Target, an anti-sigma factor antagonist from Alphaproteobacteria: MEYSLIDENDVKRVAFYGNIKASSRQKILEISKAMATSDKKEWVLDVHEFDYIDSSGLGMLIELHEEASSKGITLTITGAKPMVRRMFDLSKFDRLFKIVE

Starting design, an 86-residue minibinder: SNLREEAYKEFFKRLPEVLEAKKGKPEEEIRDALVDTALKVVVDILEEALEEGKITEEEIEEKFNRIMDELEPIIDKAVEKFVANQ

Predicted complex (target, then binder):
Amino acid sequence: MEYSLIDENDVKRVAFYGNIKASSRQKILEISKAMATSDKKEWVLDVHEFDYIDSSGLGMLIELHEEASSKGITLTITGAKPMVRRMFDLSKFDRLFKIVE
Amino acid sequence: SNLREEAYKEFFKRLPEVLEAKKGKPEEEIRDALVDTALKVVVDILEEALEEGKITEEEIEEKFNRIMDELEPIIDKAVEKFVANQ
């Protein structure tokens, strides 16, 4: 998985390229560090390239939520394909993230 | 079609271990653990099948949904039975 950080006025967008897997941990840590130094309170996780997600990937997204919460950052997930959206629903991600189209 | 049977076999193999590890926990926590187990089992099996060329990316979503649709009521029943016996 690769990613880009994109500034869009008052929102920071994380565009993910490819599937999040256990091997993505270093890149997830980089995103967490960027949250720790950002003054933006609204971040969007763009997951439209996720075809599926395993339990490691779900856990890493939960870790991002924990970092965001500690900094007063609201995380919104966008672009989930139907299979990935179902995985988020089964995992109760709407309790942690705002999930939009 | 043998992917469905493989997923069931592996899930039911893990079921007692997951339940024992969650003994005494709230019902929702037990259910979440079984759902997470089912997700891992199904995704790992389907990912391997895709890498081996046995299925296509389009087939993954259909097979995932079918297997999960069948496992969810099984999970709900297993949780209900386990909680009743605690």

The site on the target combines hydrophobic helix residues (L58, M83, M87, L90), a loop running from D51 to D54, and basic side chains including R86, K92 and R95. The binder faces it with helices 2 and 3. All structures and binding outcomes here come from computation, not measurement. Each mutant is made from, and compared with, the parent sequence, meaning the best design so far.

## Mutant 1: position 61

Should E become W at position 61, recognition of the target is predicted to deteriorate. In the parent sequence, this helix 3 glutamate rests against target M83. The mutant cannot be placed reliably on the target, so crowding by the indole ring is only a possible cause. E61 stays.

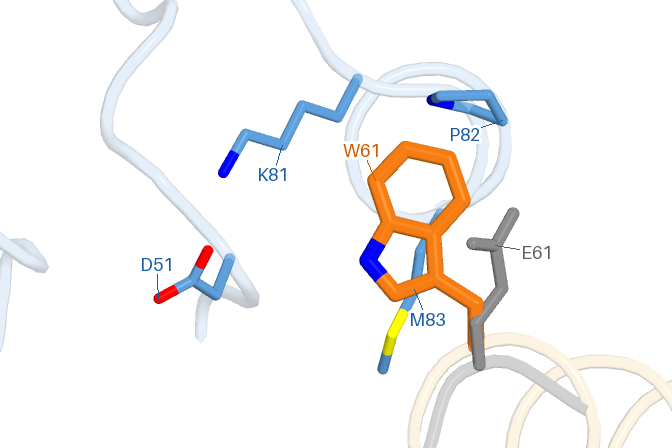
E to W at position 61, overlaid on the parent pose, with the old side chain gray, the new one orange, and target D51, K81, P82 and M83 blue. The close-ups each come from a single predicted structure, whose polar contacts are dashed; the description keeps to bonds found in a majority of the models.

## Mutant 2: positions 36 and 39

Predicted affinity after D to P at position 36 and L to K at position 39: greatly reduced. Binder D36 only grazes target S91, while L39 lies against target L58 and M87. The mutant has no dependable binding geometry. Proline may disturb helix 2, lysine may bring charge into a hydrophobic contact, or both. Neither is kept.

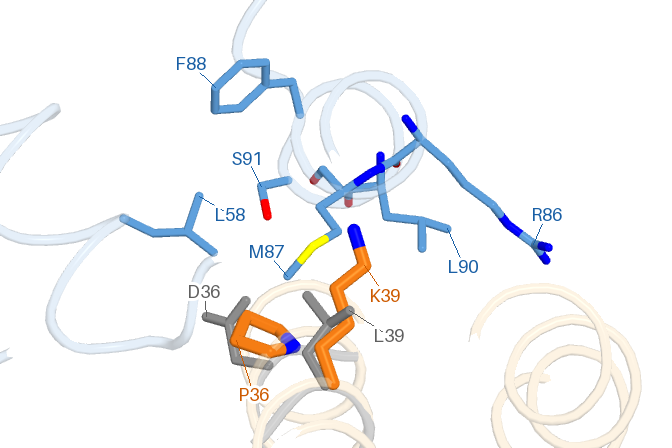
D to P at position 36 and L to K at position 39, overlaid on the parent pose near target L58, M87 and S91.

## Mutant 3: positions 57 and 69

Against the parent sequence, E to H at position 57 with D to W at position 69 is predicted to give a poorer binder. Binder E57 sits near the like charge of target D51, and D69 forms a salt bridge with target R86. Losing the bridge may outweigh any relief of repulsion, though the mutant's placement is uncertain. The pair is dropped.

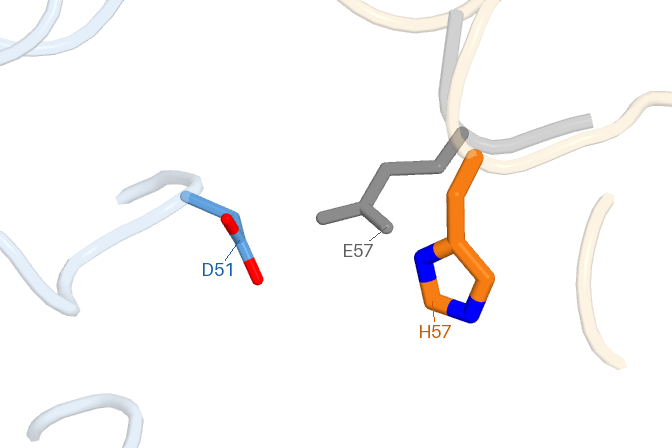
E to H at position 57, overlaid on the parent pose beside target D51.

## Mutant 4: position 61

The mutant with E to P at position 61 is expected to bind on par with the parent sequence. Proline preserves the contact with target M83, suggesting that the carboxylate is dispensable. Elsewhere, binder F64 gains target L90 while binder E47 leaves target Y52. The parent sequence stands.

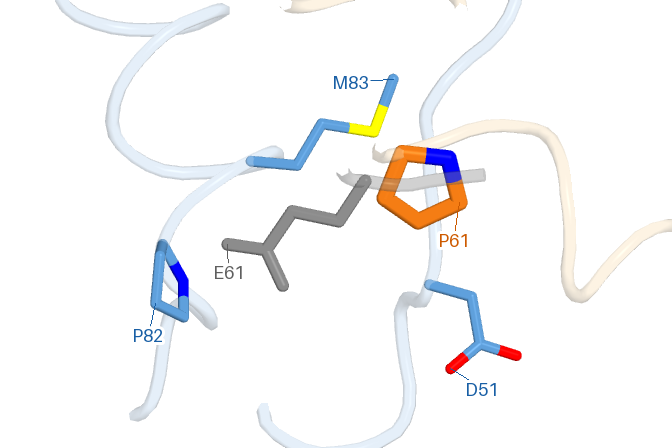
E to P at position 61, with target D51, P82 and M83.

## Mutant 5: position 72

If E to L at position 72 is introduced, modelled binding improves greatly. The glutamate forms a salt bridge with target R86, whereas the leucine settles against target L90. Covering nonpolar surface is plausibly worth more than this ion pair, especially as binder D69 still pairs with R86. L72 enters the parent sequence.

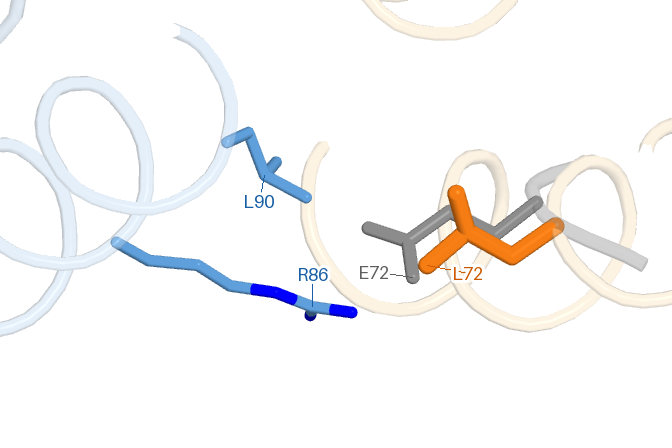
E to L at position 72, with target R86 and L90.

## Mutant 6: position 43

For V to W at position 43, the computed consequence is much worse binding. This helix 2 valine fits against target D54 and M87. No trustworthy complex emerges with tryptophan, which is probably too large for the space between the target's loop and helix. V43 stays.

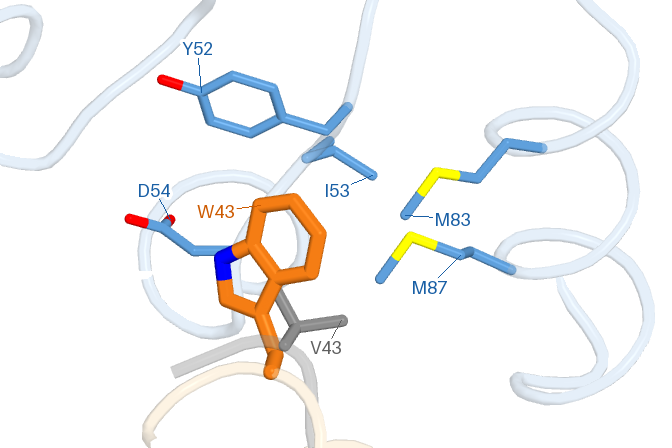
V to W at position 43, with target Y52, I53, D54, M83 and M87.

## Mutant 7: position 65

Should N become S at position 65, recognition is predicted to deteriorate sharply. Asparagine hydrogen-bonds to target R86, which the shorter serine hardly reaches. Binder F64 also loses R86, binder D32 its salt bridge to target R95, and binder D44 its hydrogen bond to the target's S55 backbone. N65 may therefore help seat the whole interface, and it is retained.

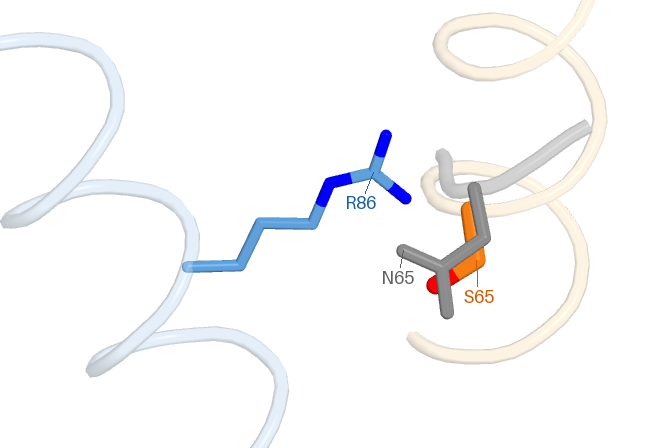
N to S at position 65, with target R86.

## Mutant 8: positions 65 and 69

Expected affinity after N to Q at position 65 and D to I at position 69: much reduced. Both original residues hold target R86, by a hydrogen bond and a salt bridge respectively. Glutamine moves the amide outward and isoleucine removes the charge, but the pose is unreliable and the blame cannot be divided. Both are discarded.

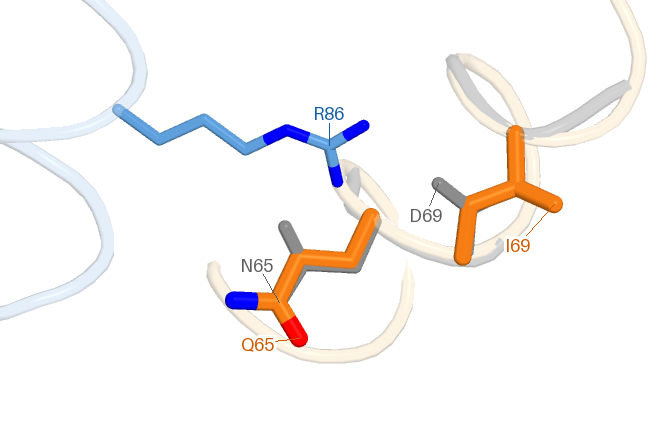
N to Q at position 65 and D to I at position 69, overlaid on the parent pose beside target R86.

## Mutant 9: position 39

Relative to the parent sequence, L to Y at position 39 is predicted to leave a far poorer binder. Leucine nestles among target L58, M87 and L90, while the mutant finds no convincing arrangement. Taken with the earlier lysine, this suggests that the patch prefers a compact, nonpolar side chain. L39 stays.

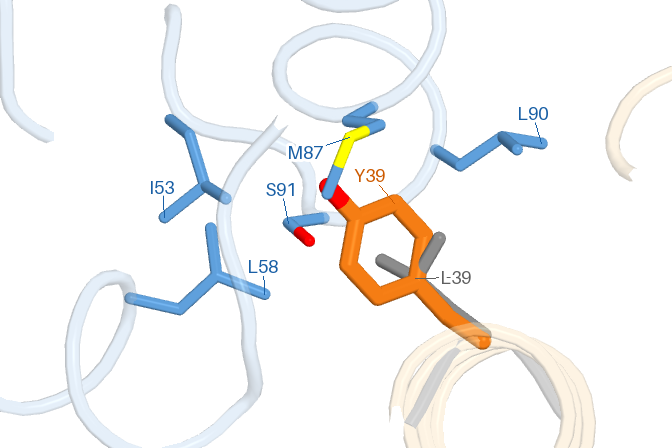
L to Y at position 39, overlaid on the parent pose near target L58, M87 and L90.

## Mutant 10: positions 36 and 43

With D to W at position 36 and V to L at position 43, binding is expected to roughly match the parent sequence. W36 lies against target L58 and S91, where aspartate only brushes S91, and L43 keeps valine's partners, target D54 and M87. However, binder L39, D44 and F64 lose contacts with target M87, the S55 backbone and R86, respectively. Gains and losses may cancel, and neither mutation is kept.

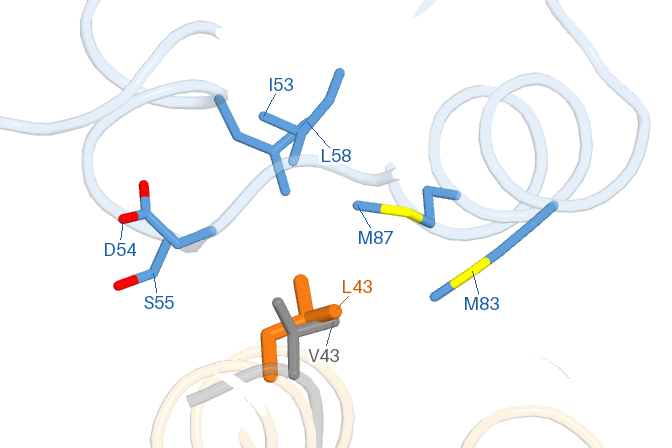
V to L at position 43, with target I53, D54, S55 and M87.

## Mutant 11: positions 8 and 43

If Y to F at position 8 and V to S at position 43 are introduced, predicted binding stays about the same. Position 8, in helix 1, makes no lasting target contact either way. S43 only skims target I53, D54, S55 and M87, so this position seems to tolerate shrinking better than a large increase in bulk. The parent sequence is unchanged.

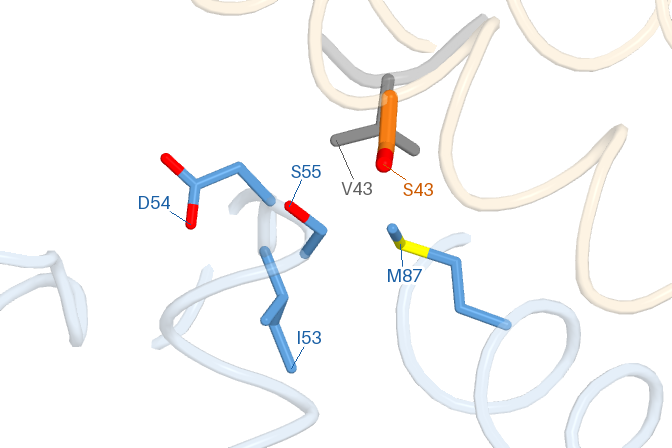
V to S at position 43, with target I53, D54, S55 and M87.

## Mutant 12: positions 40 and 47

For K to A at position 40 with E to G at position 47, the modelled consequence is much better binding. Binder K40 leans on target S55, and E47 on target Y52 and D54, placing acid beside acid. The small replacements make only glancing contact with S55 and Y52. Meanwhile, binder E51 gains a salt bridge to target K21 and a hydrogen bond to Y52.

Removing bulk and repulsion may let helix 2 sit better, even though binder D44 now approaches the like charge of D54. Neither mutation can be credited alone, and both are carried forward.

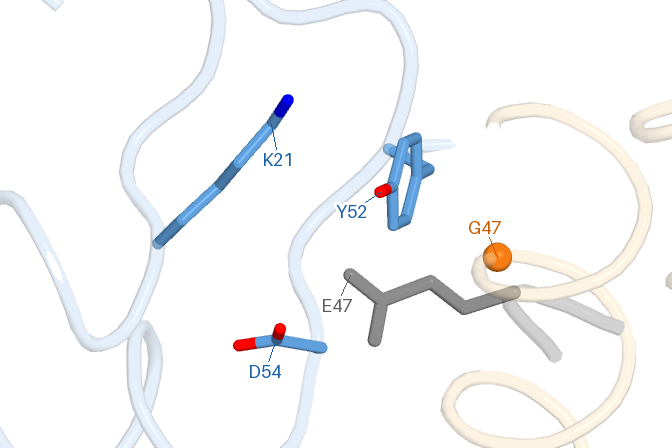
E to G at position 47, with target K21, Y52 and D54.

## Mutant 13: positions 43 and 51

Should V become L at position 43 and E become D at position 51, recognition is expected to deteriorate severely. D51 on the binder keeps the salt bridge to target K21 but loses the hydrogen bond to target Y52, perhaps for lack of reach. L43 holds target M87 but not D54, and binder L39 slips from target L58 and M87 to L90. Both mutations are rejected.

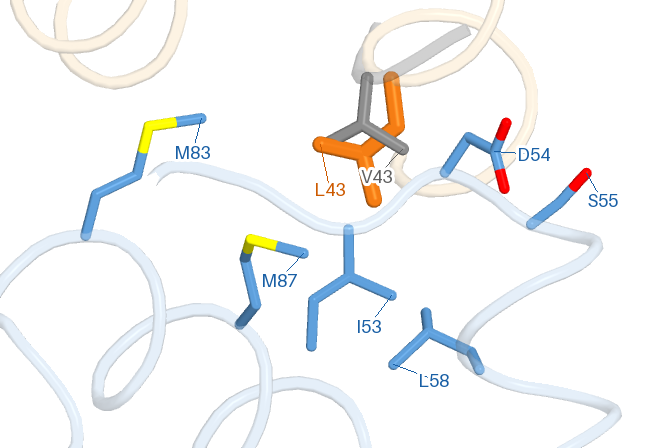
V to L at position 43, with target D54, L58, M83 and M87.

## Mutant 14: positions 60 and 64

Against the parent sequence, I to V at position 60 with F to W at position 64 is predicted to make a much poorer binder. I60 touches target Y52 and M83, whereas valine scarcely reaches M83. W64 adds target L90 to phenylalanine's M83, R86 and M87, yet binder L39 shifts from target L58 to L90. The larger ring may displace its neighbors while valine leaves a gap. Neither is kept.

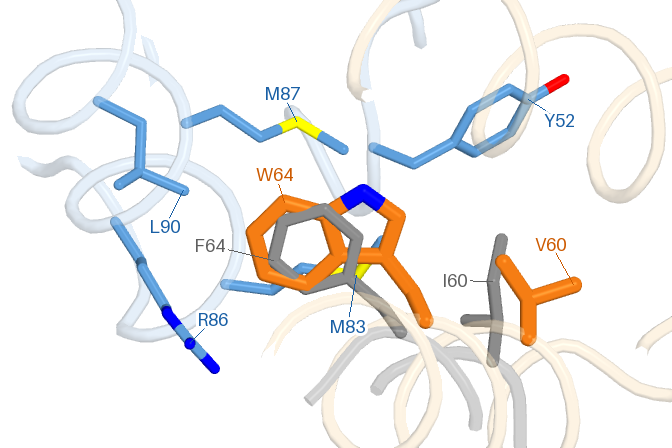
I to V at position 60 and F to W at position 64, with target Y52, M83, R86, M87 and L90.

## Mutant 15: positions 36 and 57

The mutant with D to F at position 36 and E to K at position 57 is expected to bind more strongly than the parent sequence. F36 covers target L58 and S91, where aspartate merely skirts L90 and S91. K57 turns the repulsion with target D51 into a salt bridge. Binder D44 and M68 also settle onto target S55 and L90, respectively. Either mutation could account for the gain, and both join the parent sequence.

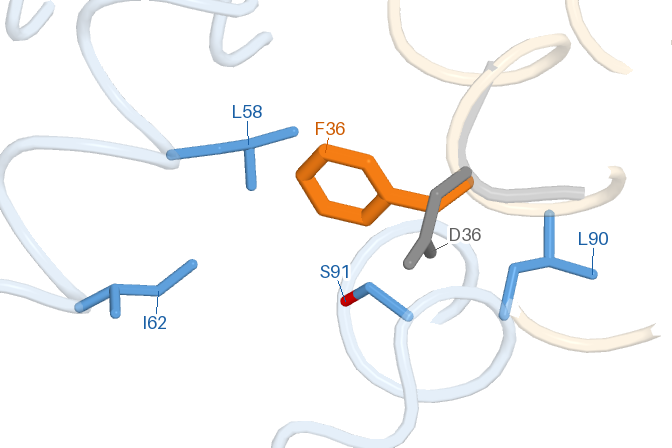
D to F at position 36, with target L58, I62, L90 and S91.

## Mutant 16: positions 36 and 43

If F to V at position 36 and V to L at position 43 are introduced, computed binding weakens. V36 gives up the ring's contacts with target L58 and S91, presumably being too short. L43 retains target I53 and M87 but loses D54, and binder L39 also leaves L58. The parent sequence stands.

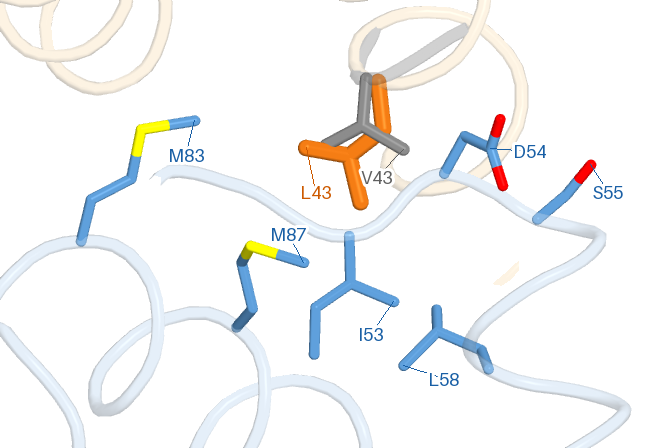
V to L at position 43, with target I53, D54, L58 and M87.

## Mutant 17: position 64

For F to K at position 64, the predicted consequence is far worse binding. The phenyl ring spans target M83, R86 and M87, and without it the binder's position is unresolved. Lysine likely fails to cover the methionines and brings positive charge near the arginine. F64 stays.

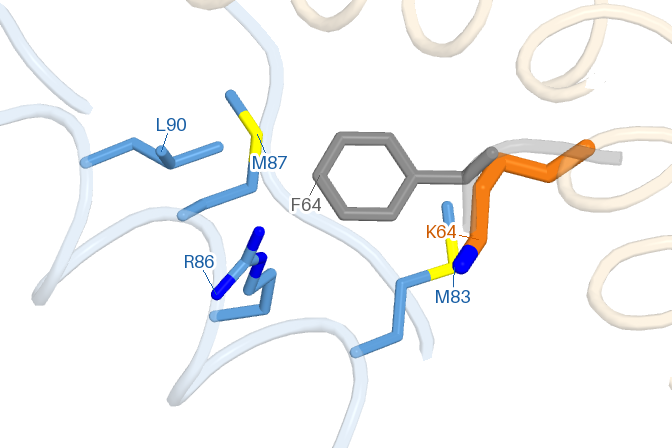
F to K at position 64, with target M83, R86, M87 and L90.

## Mutant 18: positions 60 and 69

Should I become Y at position 60 and D become E at position 69, modelled recognition deteriorates. Y60 keeps target Y52 but exchanges M83 for M87, while E69 preserves the salt bridge with target R86. Binder D44 also sits less snugly on target S55. These modest shifts do not clearly explain the loss, and neither mutation is kept.

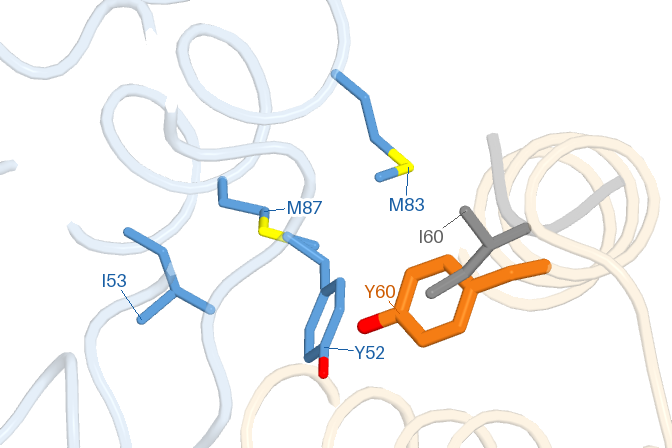
I to Y at position 60, with target Y52, I53, M83 and M87.

## The best design and what the target wants

The best design carries D to F at position 36, K to A at 40, E to G at 47, E to K at 57 and E to L at 72. It is predicted to bind far better than the start, with a confidently modelled interface.

Its sequence: SNLREEAYKEFFKRLPEVLEAKKGKPEEEIRDALVFTALAVVVDILGEALEEGKITKEEIEEKFNRIMDELLPIIDKAVEKFVANQ

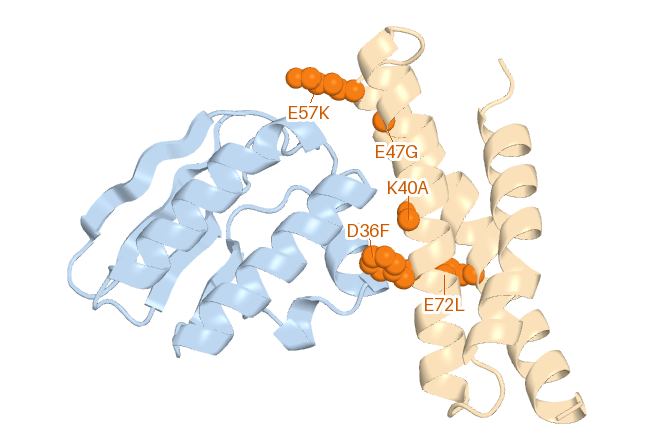
The final complex, target pale blue and binder pale orange, with side chains that differ from the start as orange spheres.

The predictions favor a hydrophobic center on the binder: leucine at 39 against target L58 and M87, isoleucine at 60 against Y52 and M83, and phenylalanine at 64 across M83, R86 and M87. Leucine at 72 extends this surface to target L90 and is the only gain traced to a single mutation. Phenylalanine at 36 appears to extend it over target L58 and S91.

Around that center, they favor matched polar partners. Binder N65 and D69 hold target R86, E51 reaches target K21 and Y52, K57 pairs with target D51, and E28 and D32 meet target K92 and R95. Small residues at binder positions 40 and 47, tested only together, suit the target's stretch from Y52 to S55.

The predictions argue against lysine in the hydrophobic center, large rings at binder positions 39, 43 and 61, and shortening N65. Paired mutations also suggest avoiding proline at 36, resized side chains at 60 and 64, and acids at 47 and 57, which face the target's acidic loop.